# Designing an antibody against a DUF1127 protein

The target was the DUF1127 domain-containing protein from Rhodobacteraceae bacterium HTCC2150: MTYVNLTQTQNGFLANLMDTLSSTFAKIGQDLIKKRMYRITVKELSALSGSELADLGIHRAQIRSIAYEGAYGAE

The starting antibody Fv, with each chain numbered sequentially, was: VH: QVQLQQPGAELVKPGASVKLSCKASGYSAPFYTFHWVKQRPGRGLEWIGRINHAFGIIAYNEKFKSKATLTVDKPSSTAYMALSSLTSADSAVYYCARLDIPPGSTDMYWGQGTTLTVSS VL: QAVVTQESALTTSPGETVTLTCRSSTGAAVAGNGINWVQEKPDHLFTGLIGGTSYRIPGVPARFSGSLIGDKAALTITGGQTEDEAIYFCALRINGVRVFGGGTKLTVL

Predicted starting complex, target first:
Amino acid sequence: MTYVNLTQTQNGFLANLMDTLSSTFAKIGQDLIKKRMYRITVKELSALSGSELADLGIHRAQIRSIAYEGAYGAE
Amino acid sequence: QVQLQQPGAELVKPGASVKLSCKASGYSAPFYTFHWVKQRPGRGLEWIGRINHAFGIIAYNEKFKSKATLTVDKPSSTAYMALSSLTSADSAVYYCARLDIPPGSTDMYWGQGTTLTVSS
Amino acid sequence: QAVVTQESALTTSPGETVTLTCRSSTGAAVAGNGINWVQEKPDHLFTGLIGGTSYRIPGVPARFSGSLIGDKAALTITGGQTEDEAIYFCALRINGVRVFGGGTKLTVL
Repeated sequence: MTYVNLTQTQNGFLANLMDTLSSTFAKIGQDLIKKRMYRITVKELSALSGSELADLGIHRAQIRSIAYEGAYGAE
Repeated sequence: QVQLQQPGAELVKPGASVKLSCKASGYSAPFYTFHWVKQRPGRGLEWIGRINHAFGIIAYNEKFKSKATLTVDKPSSTAYMALSSLTSADSAVYYCARLDIPPGSTDMYWGQGTTLTVSS
Repeated sequence: QAVVTQESALTTSPGETVTLTCRSSTGAAVAGNGINWVQEKPDHLFTGLIGGTSYRIPGVPARFSGSLIGDKAALTITGGQTEDEAIYFCALRINGVRVFGGGTKLTVL
């Protein structure tokens, strides 16, 4: 076992700081992924013709709502 | 090269239900639909319905709406068709097909079919 | 209920050109991207041939071509071969669903 020169209070403070920074970066990463997925889905569906959308069961007016549910629906 | 795997045969009793599977492998496309088609001797092909792989959006032939239930498991790229309250009229070969939506729209890839026999 | 109409049977000879047609019972113009042509070989093997108006699916021989003729979809086999003897189905998208024709039995003698 290797002891470090840190007291329990210093270890607790550093551990809490590291947990807070890690969870903040993870949340930012998840939000960026969902936003990118939404934007890509809107772009790809918007490039389809009306008949191509019909083959997917989608009307053009539904594109944004379907893309939102695809990216954020598991919130 | 897209491949669709279906079990070759299913034997079930009248009144039971069955769940037929169709697993897609090969080239991955951003959007495609699974189509289900029934074939009986002398009756040609009957379209049952389609399900959107990406979003699970379904359309049924009205003739089959009370008989068939379509689902999809997106992570495994597997489509399912459940057939309920089976009778001898449901004995047929059931094909799945994949229709890709751009690029390469209108490509239709077919499975080998599952022969369903409904027998007492 | 829309019906898709195809010739029930056609006969050709090796080397000859034959054209199969496909139309909606309503007489409406066929949307090019709503067309599929499929070959059924005698052992229940289904192979996609043409998607849309004229897109040949990869691996399909060049003798198969698709087109529009008036209000009909058309499949042309230029220089038909004995192995082209098969049943040919078309499917048309009508009101958001794919409706299959009854199929054309092509005999090559």

All structures and binding outcomes here were predicted by computation, and none was measured.

## The loops around target Glu52 and Asp55

Round 1 combined heavy F31W/I101R with light R98K, and predicted binding was reduced. Heavy Phe31 had rested against target Glu44, Leu45 and Leu56, heavy Ile101 against Glu52, Asp55 and Leu56, and light Arg98 had formed a salt bridge with Asp55. The variant could not be placed reliably, so its contacts were unknown. The starting design remained the running best.

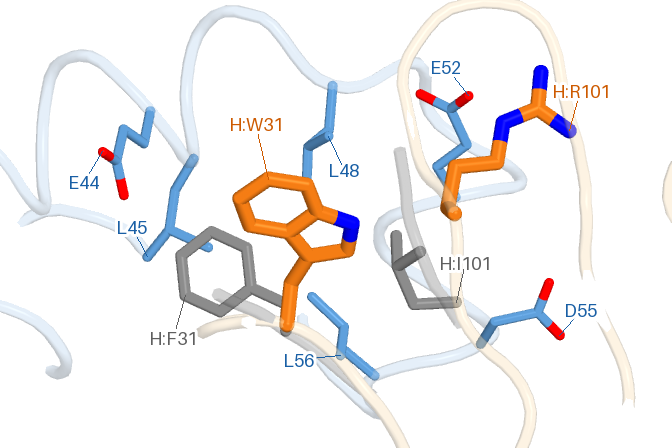
Heavy F31W/I101R, overlaid on the earlier pose near target Glu44, Leu45, Glu52 and Leu56, with old side chains gray, new ones orange and target residues blue. Each close-up shows one of several predicted models, with close polar atoms joined by dashes; the description keeps to bonds found in a majority of the models.

In round 2, heavy T33E/L99Q with light N33K gave a predicted loss and was dropped. Heavy Thr33 had contacted target Leu56, heavy Leu99 had met Asp55, and light Asn33 had grazed the stretch from Ser49 to Asp55. Again no dependable pose emerged, though a charge beside the greasy Leu56 may have been costly.

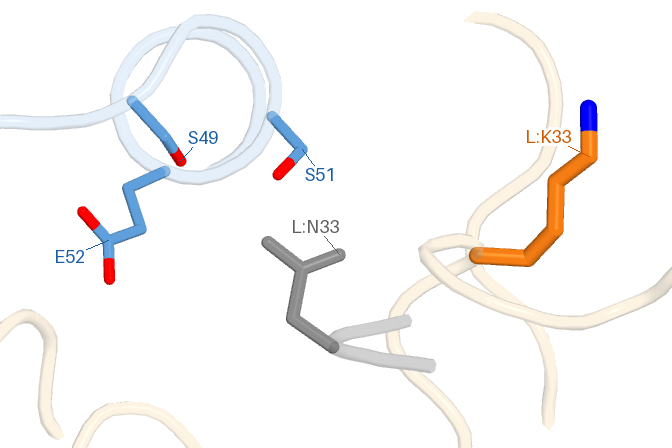
Light N33K, overlaid on the earlier pose beside target Ser49, Ser51 and Glu52.

Round 3 paired heavy I101V with light G32D. Computed binding went up, making this the running best. The shorter valine kept target Glu52 and Leu56 but gave up Asp55, while light position 32 had no stable contact either way. These contacts did not explain the gain.

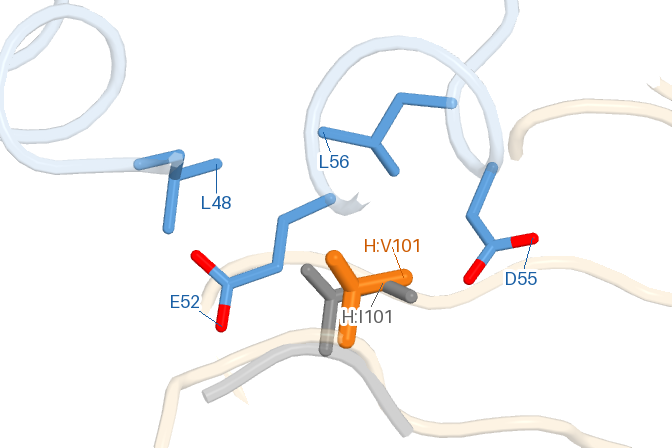
Heavy I101V among target Leu48, Glu52, Asp55 and Leu56.

Heavy A29P/P102S and light I94V produced a large predicted gain in round 4 and were carried forward. Only heavy position 102 touched the target, faintly: proline at Glu52, then serine at Leu48 and Glu52. Elsewhere, heavy Val101 newly reached target Leu48, heavy Pro103 reached Ala47 and light Arg93 reached Ala54. Removing a rigid proline may have let CDR-H3 settle closer, but no swap was tested alone.

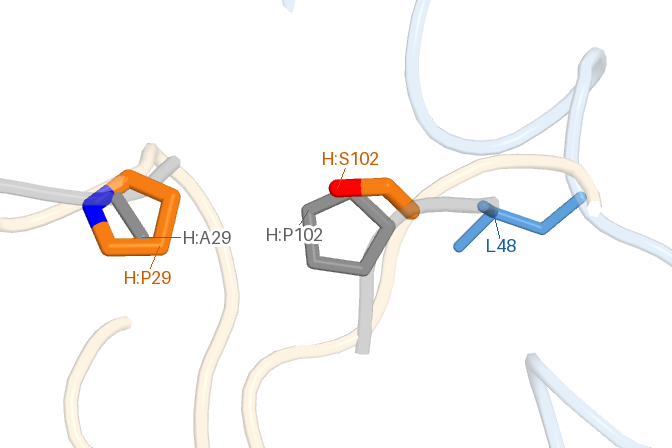
Heavy A29P/P102S, with target Leu48.

## The rim of the site and heavy Phe31

Round 5 tried heavy A54Q with light V30I/G96N, and predicted binding was essentially unchanged. None of the original residues held a lasting contact, and among the new ones only light Asn96 brushed the target, at Ala54. The running best stood.

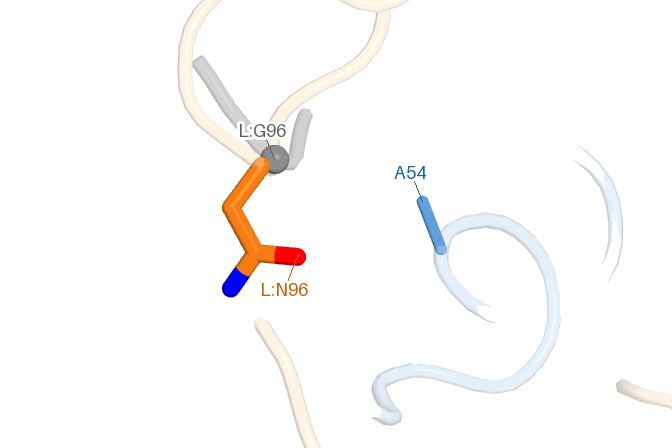
Light G96N beside target Ala54.

For heavy F31Y/P103G/S105W in round 6, the predicted effect was negative, and the swaps were discarded. Tyr31 kept the ring's contacts and added a hydrogen bond to target Glu44. However, Gly103 lost proline's hold on target Ala47 and Leu48, and Trp105 lost serine's faint touch on Glu52. A looser CDR-H3 may have outweighed the new bond.

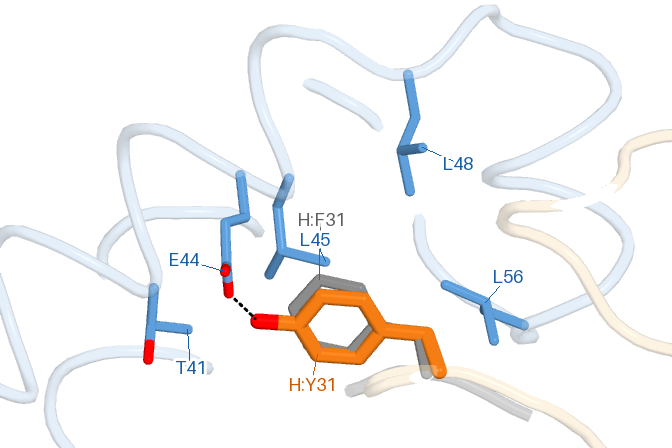
Heavy F31Y among target Thr41, Glu44, Leu45, Leu48 and Leu56.

Round 7 introduced heavy H53F/A54Q/D107A, which was expected to enhance affinity and became the running best. None of these positions engaged the target steadily, before or after. The benefit may have come indirectly, through loop shape or one less negative charge facing an acidic site.

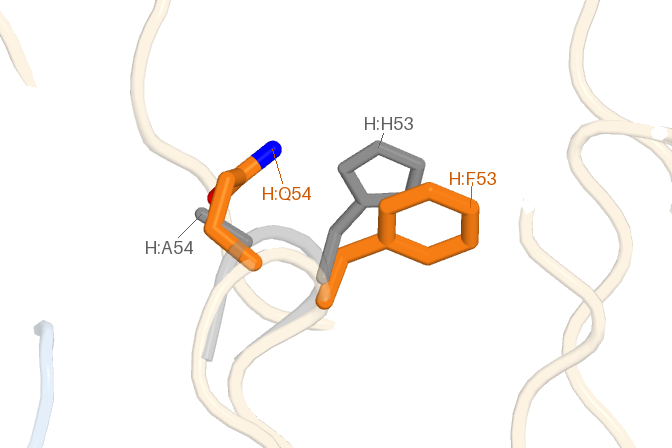
Heavy H53F/A54Q, with no target residue close enough to be drawn.

## Light Arg93 and the hydrophobic patch

With heavy T33N and light R93I in round 8, computed binding went down sharply, and the pair was rejected. Light Arg93 had hydrogen-bonded to the side chain and backbone of target Ser51, lain against Ala54 and formed a salt bridge with Asp55. Isoleucine, which lacks both charge and side-chain donors, merely grazed Asp55. Heavy Asn33 kept target Leu56 and gained a bond to the Asp55 backbone, but heavy Asn52 lost its bond to the Leu56 backbone. Losing the arginine's network seemed the likeliest cause.

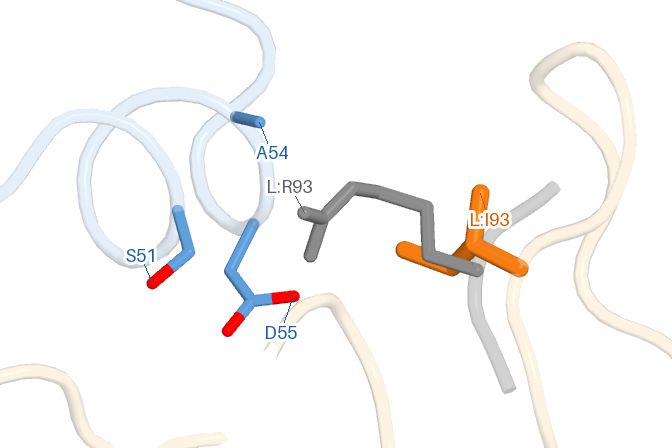
Light R93I beside target Ser51, Ala54 and Asp55.

Heavy F31N/F55M/P103G brought a large predicted loss in round 9 and was set aside. Phe31 had covered target Thr41, Glu44, Leu45 and Leu56, whereas asparagine kept only Leu56. Phe55 had spanned target Thr41, Leu45, Ile58 and Ile66, whereas methionine reached only the isoleucines. Gly103 also let go of target Ala47. Together, the swaps probably left much of a hydrophobic patch uncovered.

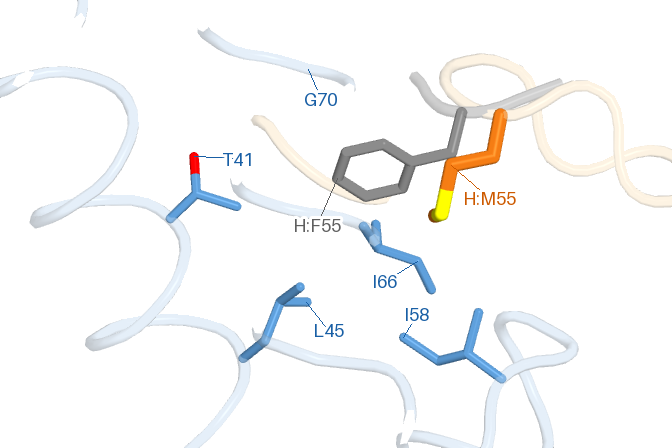
Heavy F55M near target Thr41, Leu45, Ile58 and Ile66.

In round 10, heavy Y32V/F55S/T106D was expected to reduce affinity greatly, leaving the running best in place. Val32 grazed target Leu56 just as tyrosine had, but the small, polar Ser55 retained only Ile66. Asp106 replaced a lightly touching threonine and put negative charge near target Asp55. Lost packing and repulsion could both have contributed.

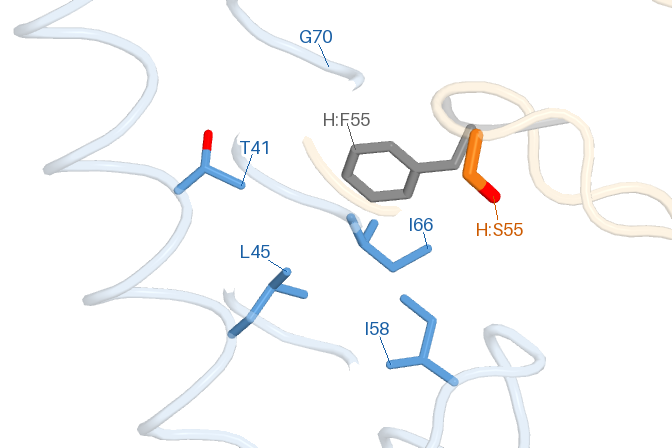
Heavy F55S near target Thr41, Leu45, Ile58 and Ile66.

Round 11 joined heavy F31N/T33F to light R93Y. Predicted binding was strongly reduced, and nothing was kept. The swaps removed a ring from the hydrophobic patch, added bulk beside target Leu56 and took away a salt-bridge partner of Asp55. Without a trustworthy pose, their effects could not be traced.

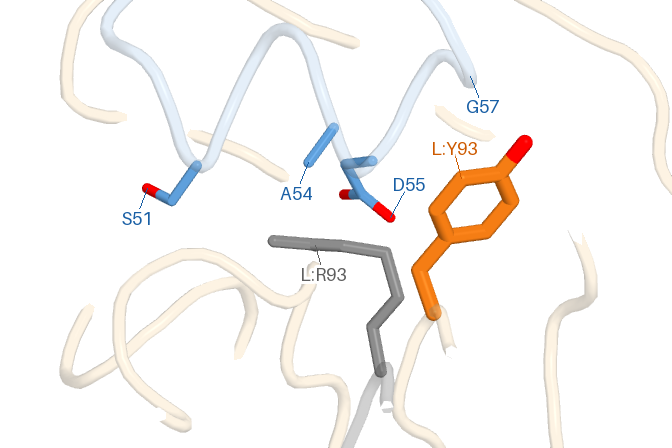
Light R93Y with target Ser51, Ala54, Asp55 and Gly57.

The predicted effect of heavy F31V/F55D with light D32L in round 12 was strongly negative, so these were also dropped. Heavy Val31 touched only target Leu45 and Ile66, and heavy Asp55 only Ile66. Light Leu32 lost aspartate's slight contact with target Ser51, and light Arg93 lost its bond to that residue's backbone. A small branched side chain and a carboxylate were apparently poor substitutes for two rings.

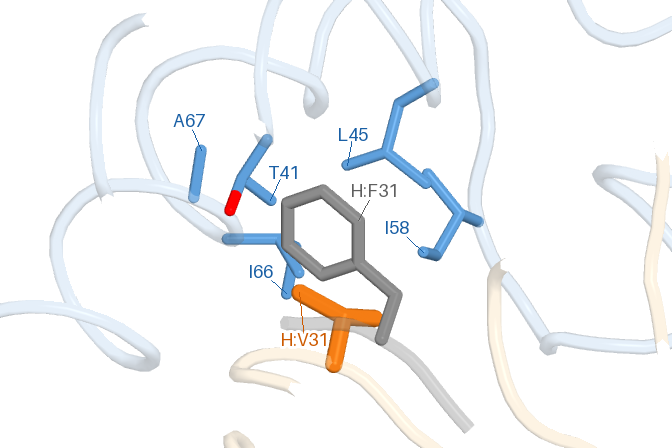
Heavy F31V near target Thr41, Leu45, Ile58 and Ile66, with the old binder overlaid on the new pose.

## Heavy CDR-H2 and CDR-H3

Round 13 tested heavy F31I/N52W with light R98V; computed binding went down, and the running best held. Heavy Ile31 kept only target Leu56, and light Val98 lost the salt bridge to Asp55. Heavy Trp52 traded asparagine's bond to the target backbone for contacts with Leu45, Leu56, Ile58 and Ile66, while heavy Phe55 left Leu45 and Ile58 and picked up Gly70. The tryptophan seemed largely to displace existing packing.

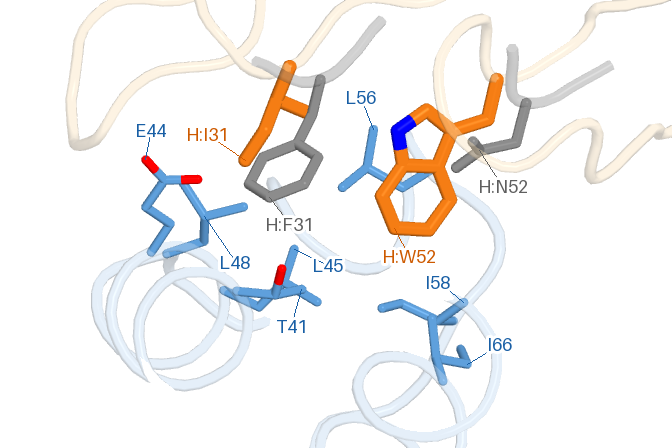
Heavy F31I/N52W near target Leu45, Leu56, Ile58 and Ile66.

Heavy S105R/T106S with light G96N left predicted binding about the same in round 14 and was not adopted. Like their predecessors, heavy Arg105 only skimmed target Glu52, and heavy Ser106 only Glu52 and Asp55. Light Asn96 again brushed target Ala54, and light Asp32 gained a backbone hydrogen bond to Ser51. The added positive charge formed no salt bridge, which may explain why it brought no evident benefit.

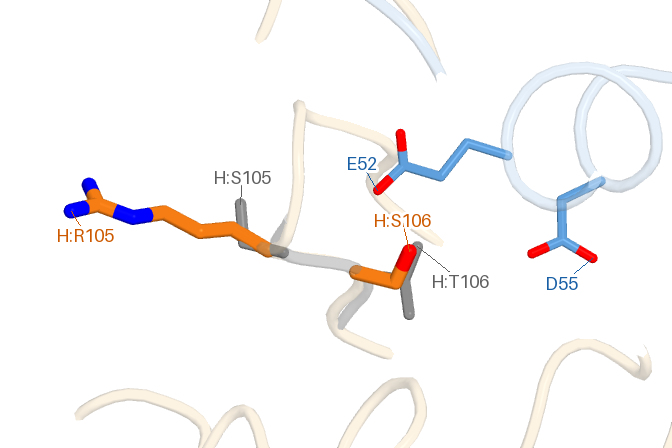
Heavy S105R/T106S beside target Glu52 and Asp55.

In round 15, heavy F31Y/F55I/P103S gave a predicted loss and was not retained. Tyr31 again hydrogen-bonded to target Glu44 but no longer reached Thr41, and Ile55 lost Thr41 and Leu45. Ser103 exchanged proline's packing for a bond to the target Ala47 backbone. The new hydrogen bonds apparently did not repay the lost nonpolar contact.

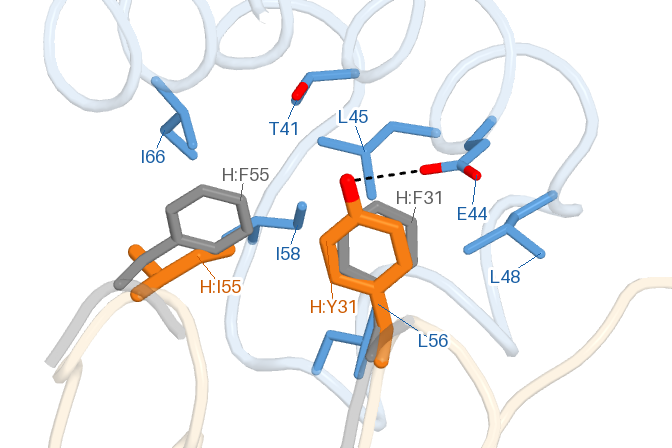
Heavy F31Y/F55I near target Thr41, Glu44, Leu45, Ile58 and Ile66.

## What the target asks of a binder

The overall best came from round 7, with a large predicted gain over the start and a confidently modelled interface. It carried heavy A29P/H53F/A54Q/I101V/P102S/D107A and light G32D/I94V: VH: QVQLQQPGAELVKPGASVKLSCKASGYSPPFYTFHWVKQRPGRGLEWIGRINFQFGIIAYNEKFKSKATLTVDKPSSTAYMALSSLTSADSAVYYCARLDVSPGSTAMYWGQGTTLTVSS VL: QAVVTQESALTTSPGETVTLTCRSSTGAAVADNGINWVQEKPDHLFTGLIGGTSYRIPGVPARFSGSLIGDKAALTITGGQTEDEAIYFCALRVNGVRVFGGGTKLTVL

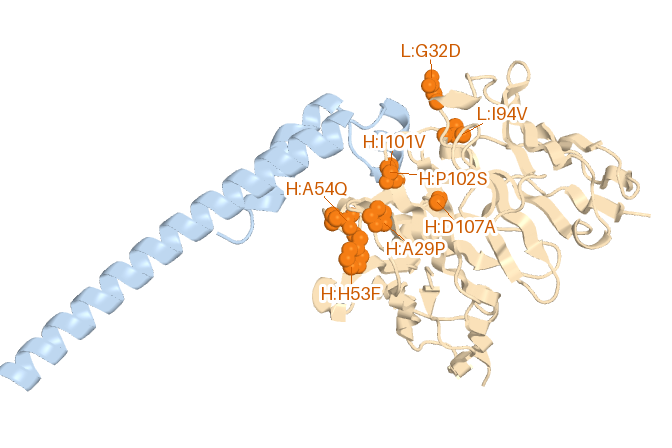
The whole final complex, with the target pale blue, the binder pale orange and side chains that differ from the start as orange spheres.

The predictions favored phenylalanine at heavy 31 and 55, covering target Thr41, Leu45, Leu56, Ile58 and Ile66. They favored arginine at light 93 and 98, both pairing with target Asp55, and Arg93 also bonding to Ser51. Compact heavy Thr33 and Asn52 suited target Leu56, while heavy Val101 and Pro103 fitted around Ala47, Leu48 and Glu52.

The changes to avoid were replacing either ring or either arginine, removing heavy Pro103 and adding negative charge near target Asp55. Because swaps always came in groups, these preferences remained inferences. Every predicted gain left the rings and arginines intact and came from modest or peripheral changes around them.